Mutating a nanobody against an Allokutzneria acetyltransferase

The binder covers a patch of strands and neighbouring loops, bordered by helices, on a GNAT family acetyltransferase from Allokutzneria. This surface mixes aromatic, aliphatic and charged side chains with exposed backbone. The binder is a nanobody whose variable loops are called CDR1, CDR2 and CDR3.

Target sequence: MGGVQNGVRLRYMTEAEYESFRRRAVADYAAFNVEAGNWDAEGAPERAAAEQEKLLPHGIATPGHHLFTARDGDTVVGTLWIAERGEGTGRFAYIYEIHVAESLRGKGYGEAIMRAAEGEADALGVDTIKLNVHAHNAAARSLYTKLGYGEATILMTKRLT

Starting nanobody: QVKLQESGGGLVQPGGSLRLSCASSVPTSTIHFMGWYRQAPGKQRELVAGIFSSGSTFYADSVKGRFTISRDDAKNTVFLQMNSLTTEDTAVYYCNALSNDETSAGRYWGQGTQVTVSS

Folding the sequences together gives this model.
């Protein structure tokens, strides 16, 4: 698949890149849960770190997890965290996170990383990719629809009184 | 493309030792992680030991104190010294490398070498 974003390549993270990714991802996850009202601000960073440790107990070496920088030439434009899930003929790729550097958003890098992720899923021998996206993330939802993703499950909520 | 060739597996009695080798077709100095994974029949592949380009090492709890990973960049080879082996260590051992080289970036696996610990 040669796409419009021919300069975007995925490369496995180094240990140093993983540590930078981990700090950002933990901070983002903690902040998100506090803002959503799921967690008290006190202890949120420690809780977020503990939850990520459960998913990635060995960082870049964790079996079944694939952690990449996304690059345009020599410039790191984002990261991709994709994992193998399921068993046998029910195996699929799960995207835990796509991140585009804030200063580089709005330039097509999200789409380029998603297309590269589809190439990685194909290389892993799976025919299905799954992800979760928050309902309020209209830009990401629009992108995923453009790329042919359909809705598999919808979590509905209602605040009472 | 990175090619990895394991050697050193075999049959050993409990309490014995083996040394696994993994030769790389590219300089190991350009590979940012190399590790040993193992898979016993009916089980999932698990990380046993790893070594990063920084020199940092990792060991699974089940092998700490018994296994030592090392690398020799002059030989483009990573070694796993396995001491005090038990029957629980019986598995196929796979070498794995994460390369960031422009022409060979990716995660690569060797063919595996059988280690059998049996009396």
């Amino acid at each position: 698949m040669g796409g419009v974003q021919n300069g975007v390549r995925l490369r496995y993270m180094t240990e140093a890149e993983y540590e930078s990714f981990r700090r950002r991802a933990v901070a983002d996850y903690a902040a998100f849960n506090v803002e959503a009202g799921n967690w008290d601000a006190e202890g949120a960073p420690e809780r977020a770190a503990a939850e990520q440790e459960k998913l990635l107990p060995h960082g870049i070496a964790t079996p079944g997890h694939h952690l990449f920088t996304a690059r345009d030439g020599d410039t790191v434009v984002g990261t991709l965290w994709i994992a193998e899930r399921g068993e046998g003929t029910g195996r699929f790729a799960y995207i835990y996170e796509i991140h585009v550097a804030e200063s580089l958003r709005g330039k097509g890098y999200g789409e380029a990383i998603m297309r590269a992720a589809e190439g990685e899923a194909d290389a892993l021998g799976v025919d299905t990719i799954k992800l979760n996206v928050h309902a309020h993330n209209a830009a990401a939802r629009s992108l995923y629809t453009k790329l042919g993703y359909g809705e598999a499950t919808i979590l509905m909520t209602k605040r009472l009184t | 493309q990175v090619k990895l060739q394991e050697s050193g597996g075999g049959l050993v009695q409990p309490g014995g030792s083996l040394r696994l080798s993994c030769a790389s077709s590219v300089p190991t100095s350009t590979i940012h992680f190399m590790g040993w994974y193992r898979q016993a029949p009916g089980k999932q592949r698990e990380l046993v030991a790893g070594i990063f380009s920084s020199g940092s090492t990792f060991y699974a709890d089940s092998v700490k104190g018994r296994f030592t990973i090392s690398r020799d960049d002059a030989k483009n080879t990573v070694f796993l010294q396995m001491n005090s082996l038990t029957t629980e260590d019986t598995a196929v051992y796979y070498c794995n490398a994460l390369s960031n080289d422009e022409t060979s970036a990716g995660r690569y696996w060797g063919q595996g070498t059988q280690v059998t610990v049996s009396s």

All structures and binding effects here are computed predictions, not experimental findings. Residues are numbered sequentially along each chain, not by an antibody scheme. Mutations are always in the binder, and each mutant is compared with the parent sequence, the best design up to that point.

1. Binder Glu102, in CDR3, forms a salt bridge with target Arg11. Is predicted binding up, down or flat after E102T? Result: Flat, and the parent stays. Threonine only grazes Arg11. Binder Ala105 gains packing on target Tyr12 and Phe68, while binder Leu98 and Arg107 lose some of theirs. The salt bridge seems dispensable, or the rearrangement offsets its loss.

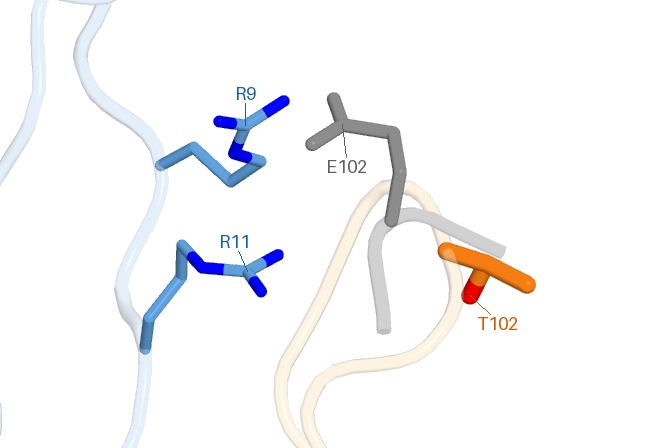
E102T beside target Arg9 and Arg11, with the old side chain gray, the new one orange and target residues blue. Dashes in these pictures mark polar contacts in a single prediction; only those that persist from model to model count as bonds in the text.

2. Binder Leu98, in CDR3, packs against target Tyr12 and Ile60. Does L98D improve predicted binding? Result: No, it makes binding much worse, and the mutant is dropped. No reliable binding pose emerges. A likely reason is the cost of stripping water from a charged carboxylate to place it against hydrophobic side chains.

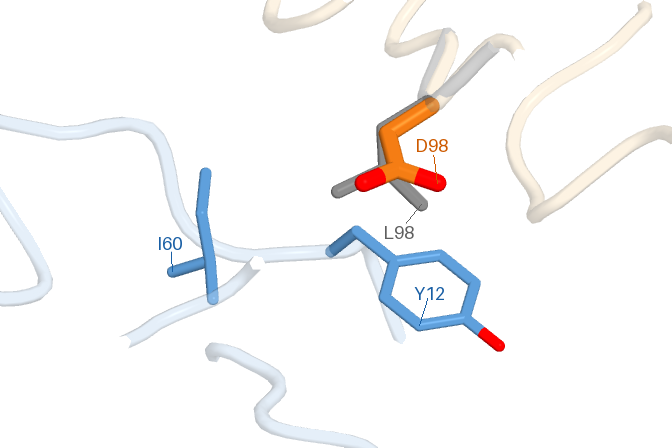
L98D overlaid on the parent's pose, with target Tyr12 and Ile60.

3. Binder Asn100, in CDR3, rests on target Arg11, hydrogen bonds to it through the main chain, and also bonds to the backbone of target Tyr12. How would N100Y change the interaction? Result: It is predicted to weaken it greatly, so the parent stands. The mutant cannot be placed on the target with confidence. A large ring probably cannot fit where the small amide meets the target backbone.

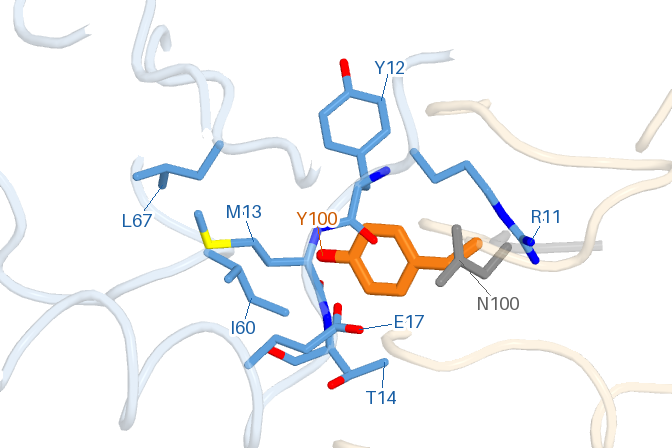
N100Y overlaid on the parent's pose, with target residues including Arg11, Tyr12 and Met13.

4. Binder Asn100 still holds its contacts with target Arg11 and Tyr12. Does N100L weaken the predicted interaction? Result: Yes, severely, and it is discarded. Again there is no trustworthy pose. Leucine is near asparagine in size but has no side-chain hydrogen bonding groups, which suggests that polarity matters here as well as fit.

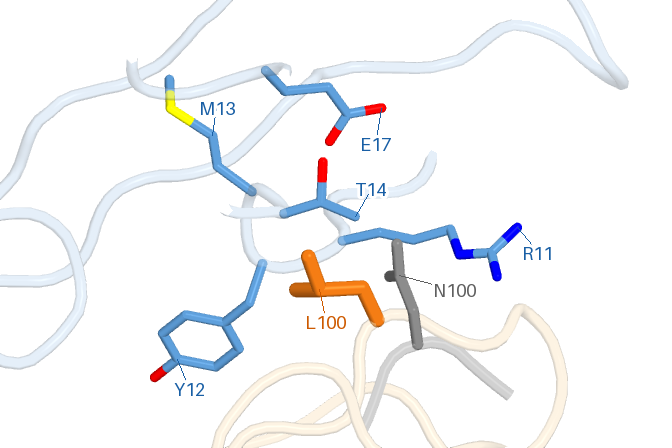
N100L overlaid on the parent's pose, with target residues including Arg11, Tyr12 and Thr14.

5. Binder Phe58, in CDR2, packs on a target loop residue that shares its number, His58. Is predicted binding up, down or flat after F58N? Result: Up by a large margin, and this mutant becomes the parent. Asparagine keeps the packing and adds a hydrogen bond to the histidine. An amide plausibly suits this polar ring better than a phenyl group does.

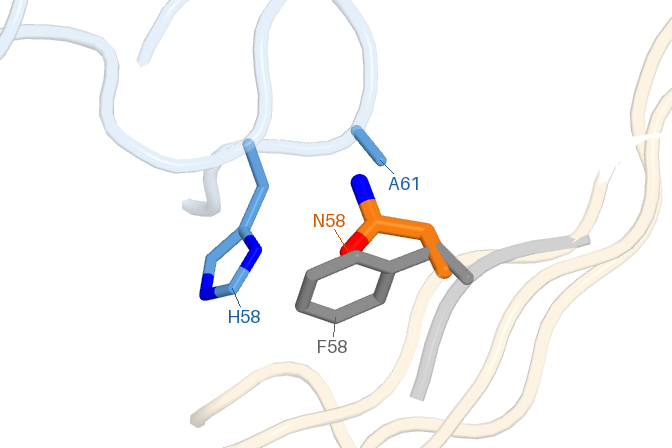
F58N with target His58 and Ala61.

6. Binder Gly106, in CDR3, only brushes target Tyr12. Does G106R improve predicted binding? Result: Yes, and it is carried forward. The arginine itself hardly touches Tyr12, and the gains lie elsewhere. Binder Ser56 hydrogen bonds to target Glu15, binder Asn58 to the backbone of target His58, and binder Asn100 packs on Tyr12. Replacing a flexible glycine may steady the loop and reseat the nanobody.

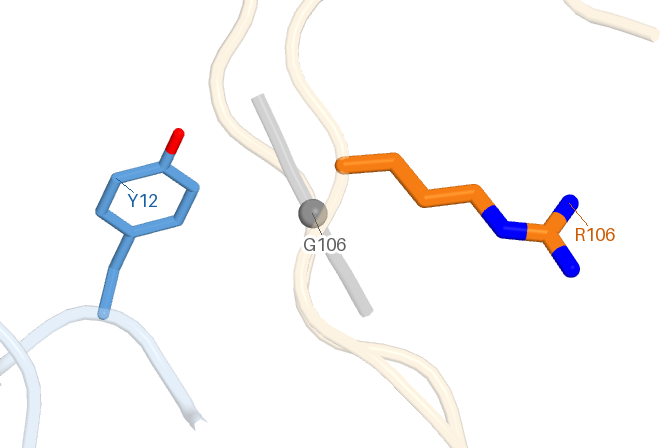
G106R with target Tyr12.

7. In the binder's CDR2, Phe52 packs on target Glu15 and Ile60, and Ser54 hydrogen bonds to Glu15. Binder Arg107, in CDR3, now hydrogen bonds to target Tyr12, lies against His66 and forms a salt bridge with Glu120. How would F52L/S54A/R107Q change the interaction? Result: It is expected to weaken it greatly, and the parent is kept. Leu52 retains only Ile60, Ala54 has no lasting contact, and uncharged Gln107 merely skims the surface. Binder Leu47 and Asn58 also lose contacts. The missing salt bridge and aromatic packing are plausible causes, but no single mutation can be blamed.

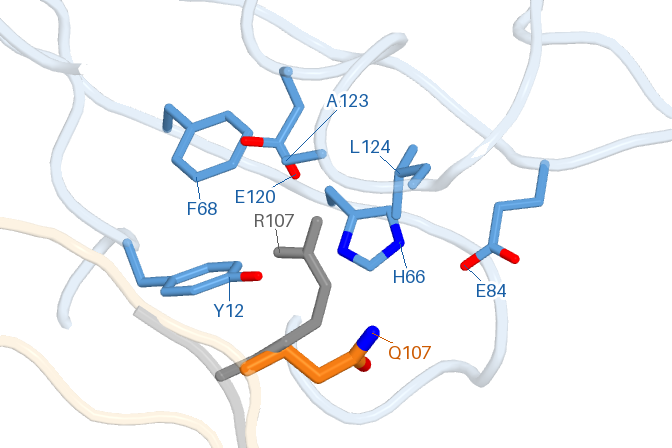
R107Q with target residues including Tyr12, His66 and Glu120.

8. In the binder's CDR3, Leu98 packs on target Tyr12, Ser99 grazes it, and Thr103 grazes target Arg9. Does L98H/S99T/T103N weaken the predicted interaction? Result: No, it is essentially unaffected, and the parent is unchanged. His98 still packs on Tyr12 and the other two remain marginal, though binder Asn58 loses its hydrogen bond to the side chain of target His58. Position 98 seems to accept a mostly uncharged ring, at least in this combination.

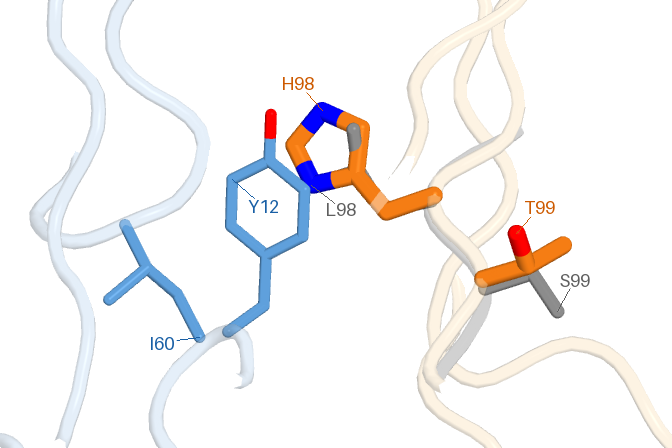
L98H and S99T with target Tyr12 and Ile60.

9. Also in CDR3, binder Ser99 brushes target Tyr12, Asp101 hydrogen bonds through its backbone to target Arg11, and Glu102 now sits only loosely near target Arg9 and Arg11. Is predicted binding up, down or flat after S99L/D101T/E102T? Result: Up, and all three mutations join the parent. Thr101 keeps the backbone bond, while Leu99 and Thr102 scarcely reach the target, so the contacts do not explain the gain. Loop shape or the removal of negative charge may contribute. E102T alone was neutral in the starting design, but the credit here cannot be divided.

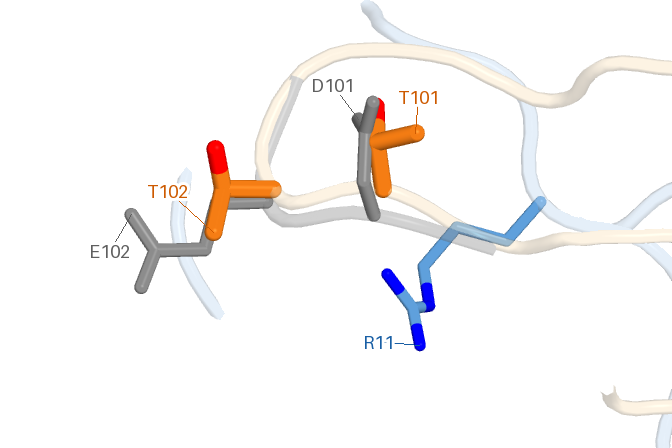
D101T and E102T with target Arg11.

10. Binder Asn100 packs on target Arg11 and Tyr12 and hydrogen bonds to the Tyr12 backbone. Does N100D improve predicted binding? Result: No, it makes binding worse and is not kept. Aspartate preserves the hydrogen bond and the Arg11 contact but stops packing on Tyr12. Binder Ala105 loses its hold on target Leu10 and Arg11, and binder His32 moves from target Thr14 to Tyr12. Despite the nearby arginine, the site appears to prefer a neutral amide to a carboxylate of similar shape.

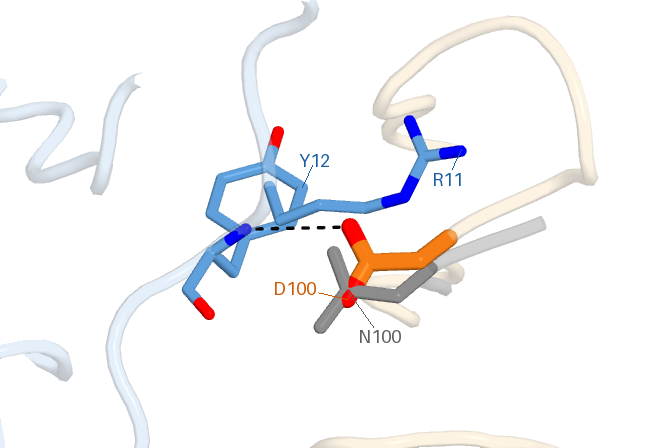
N100D with target Arg11 and Tyr12.

11. Binder Ala105, in CDR3, makes a backbone-to-backbone hydrogen bond with target Leu10 and nestles against target Arg11, Tyr12 and Phe68. How would A105I change the interaction? Result: It is predicted to weaken it, so alanine stays. Isoleucine packs on the same residues, but the backbone bond disappears. Its branched bulk probably holds the loop too far from the target strand.

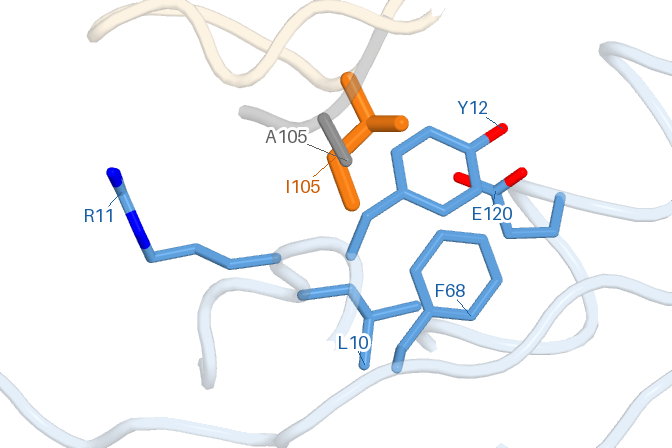
A105I with target Leu10, Arg11, Tyr12, Phe68 and Glu120.

12. Binder Ser54, in CDR2, hydrogen bonds to target Glu15. Does S54A alone weaken the predicted interaction? Result: No, it is about the same, and the parent is retained. Alanine makes no persistent contact, but binder Ser56 still bonds to Glu15 and may suffice. This points toward F52L, R107Q or the combination as the source of the loss in mutant 7, although that parent differed.

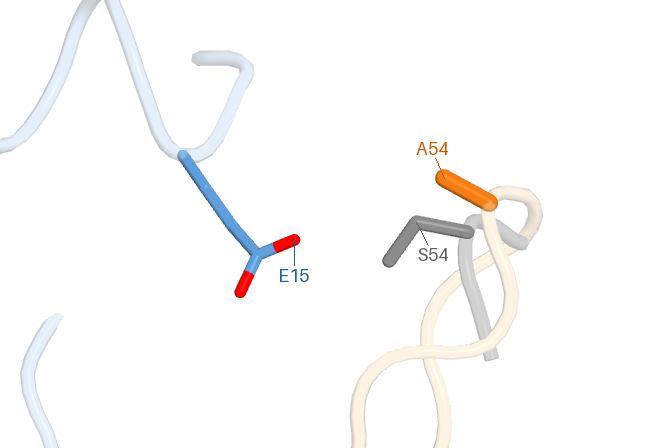
S54A with target Glu15.

13. Binder Asn100 lies against target Arg11 and Tyr12, bonded to the latter's backbone. Is predicted binding up, down or flat after N100G? Result: Down sharply, and the mutant is set aside. Glycine makes only a main-chain hydrogen bond to Arg11. Binder Arg107 also leaves target Tyr12, His66 and Glu120 for the backbone of target Ile60. The asparagine side chain therefore seems to organize CDR3 as well as touch the target.

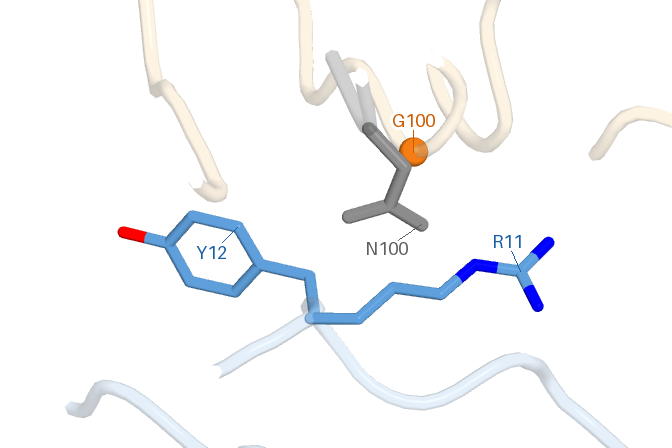
N100G with target Arg11 and Tyr12.

14. Binder Ser56 hydrogen bonds to target Glu15, binder Asn58 to the side chain and backbone of target His58, and binder Leu98 packs on target Tyr12. Does S56Q/N58V/L98S improve predicted binding? Result: No, binding is worse, and the parent stands. Gln56 packs on Glu15 without a hydrogen bond, Val58 only brushes target Ala61, and Ser98 still touches Tyr12. Losing the polar CDR2 contacts is a reasonable explanation, though the smaller residue at 98 could also contribute.

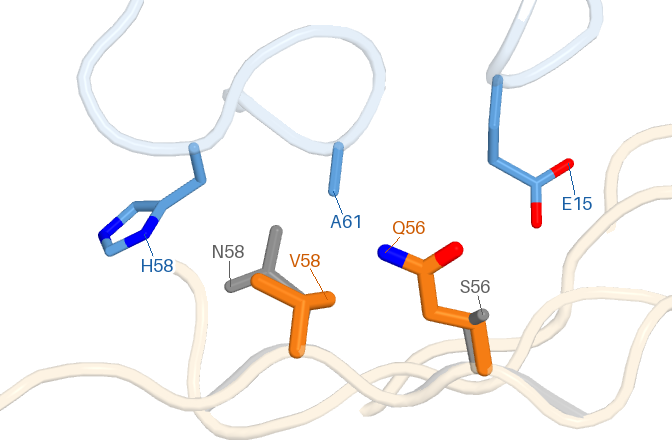
N58V and S56Q with target Glu15, His58 and Ala61.

15. Binder Thr102, in CDR3, makes only glancing contact with target Arg9. How would T102P change the interaction? Result: It likely would not change it, by the prediction, and threonine stays. Proline is just as peripheral, and the loop apparently accommodates its rigid backbone.

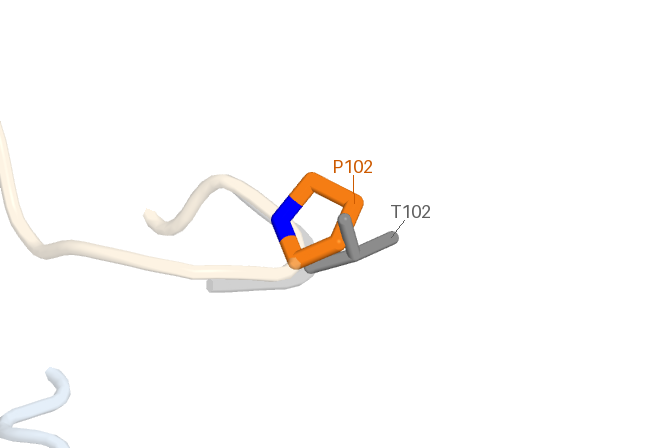
T102P, with no target residue close enough to be drawn.

16. Binder Phe33, in CDR1, packs on target Ala61. Does F33Y weaken the predicted interaction? Result: No, it is essentially unaffected, and the parent carries on. Tyrosine packs in the same way, so the ring probably matters more than the added hydroxyl. Binder Asn58 loses its bond to the backbone of target His58 at no evident cost.

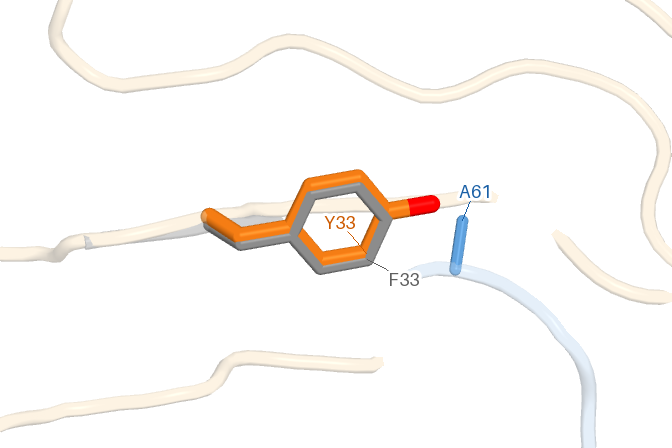
F33Y with target Ala61.

17. Binder Thr103, in CDR3, lightly touches target Arg9. Is predicted binding up, down or flat after T103E? Result: Flat, so the mutation is not adopted. Glutamate also just grazes Arg9 and forms no salt bridge. Opposite charges seem to gain little from loose proximity at the edge of an interface.

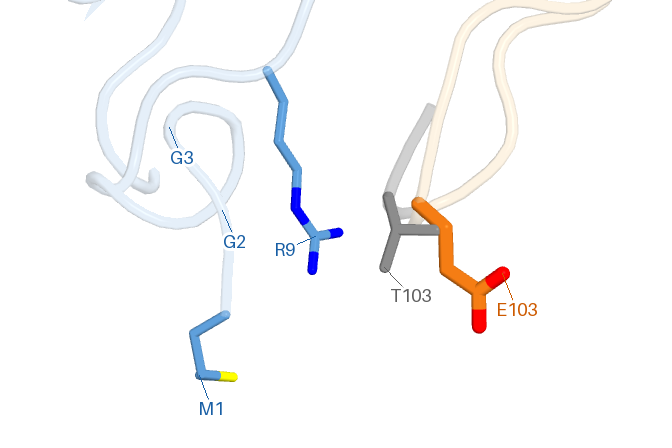
T103E with target Met1, Gly2, Gly3 and Arg9.

The best design overall is mutant 9, which carries F58N/S99L/D101T/E102T/G106R. It has a confidently modelled interface and is predicted to bind far better than the starting nanobody.

Final sequence: QVKLQESGGGLVQPGGSLRLSCASSVPTSTIHFMGWYRQAPGKQRELVAGIFSSGSTNYADSVKGRFTISRDDAKNTVFLQMNSLTTEDTAVYYCNALLNTTTSARRYWGQGTQVTVSS

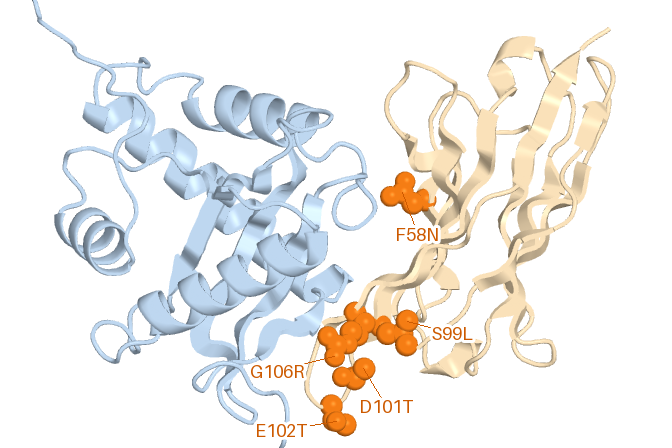
The final complex, with the target pale blue, the binder pale orange and side chains that differ from the start as orange spheres.

The predictions favor a CDR3 that lies close along the target strand from Leu10 to Tyr12. Binder position 100 is the most demanding one tested, with asparagine outperforming every replacement. Position 105 prefers small alanine to isoleucine, and 98 suits an uncharged side chain that packs on target Tyr12. Arginine is favored over glycine at 106, apparently indirectly. Binder Arg107, paired with target Glu120, is worth keeping, although it was never mutated alone.

In CDR2, the predictions favor asparagine at binder 58 facing target His58, and are consistent with keeping Phe52 and Ser56 against target Glu15. Either phenylalanine or tyrosine serves at binder 33. Binder His32 and the framework residues Tyr37 and Leu47 also contact target loops but were not tested. Binder positions 54, 102 and 103 tolerate the changes tried. What to avoid, on these predictions, is negative charge at 98, replacing Asn100, bulk at 105, and removing several of the contacts to target Glu15, His58 or Glu120 at once.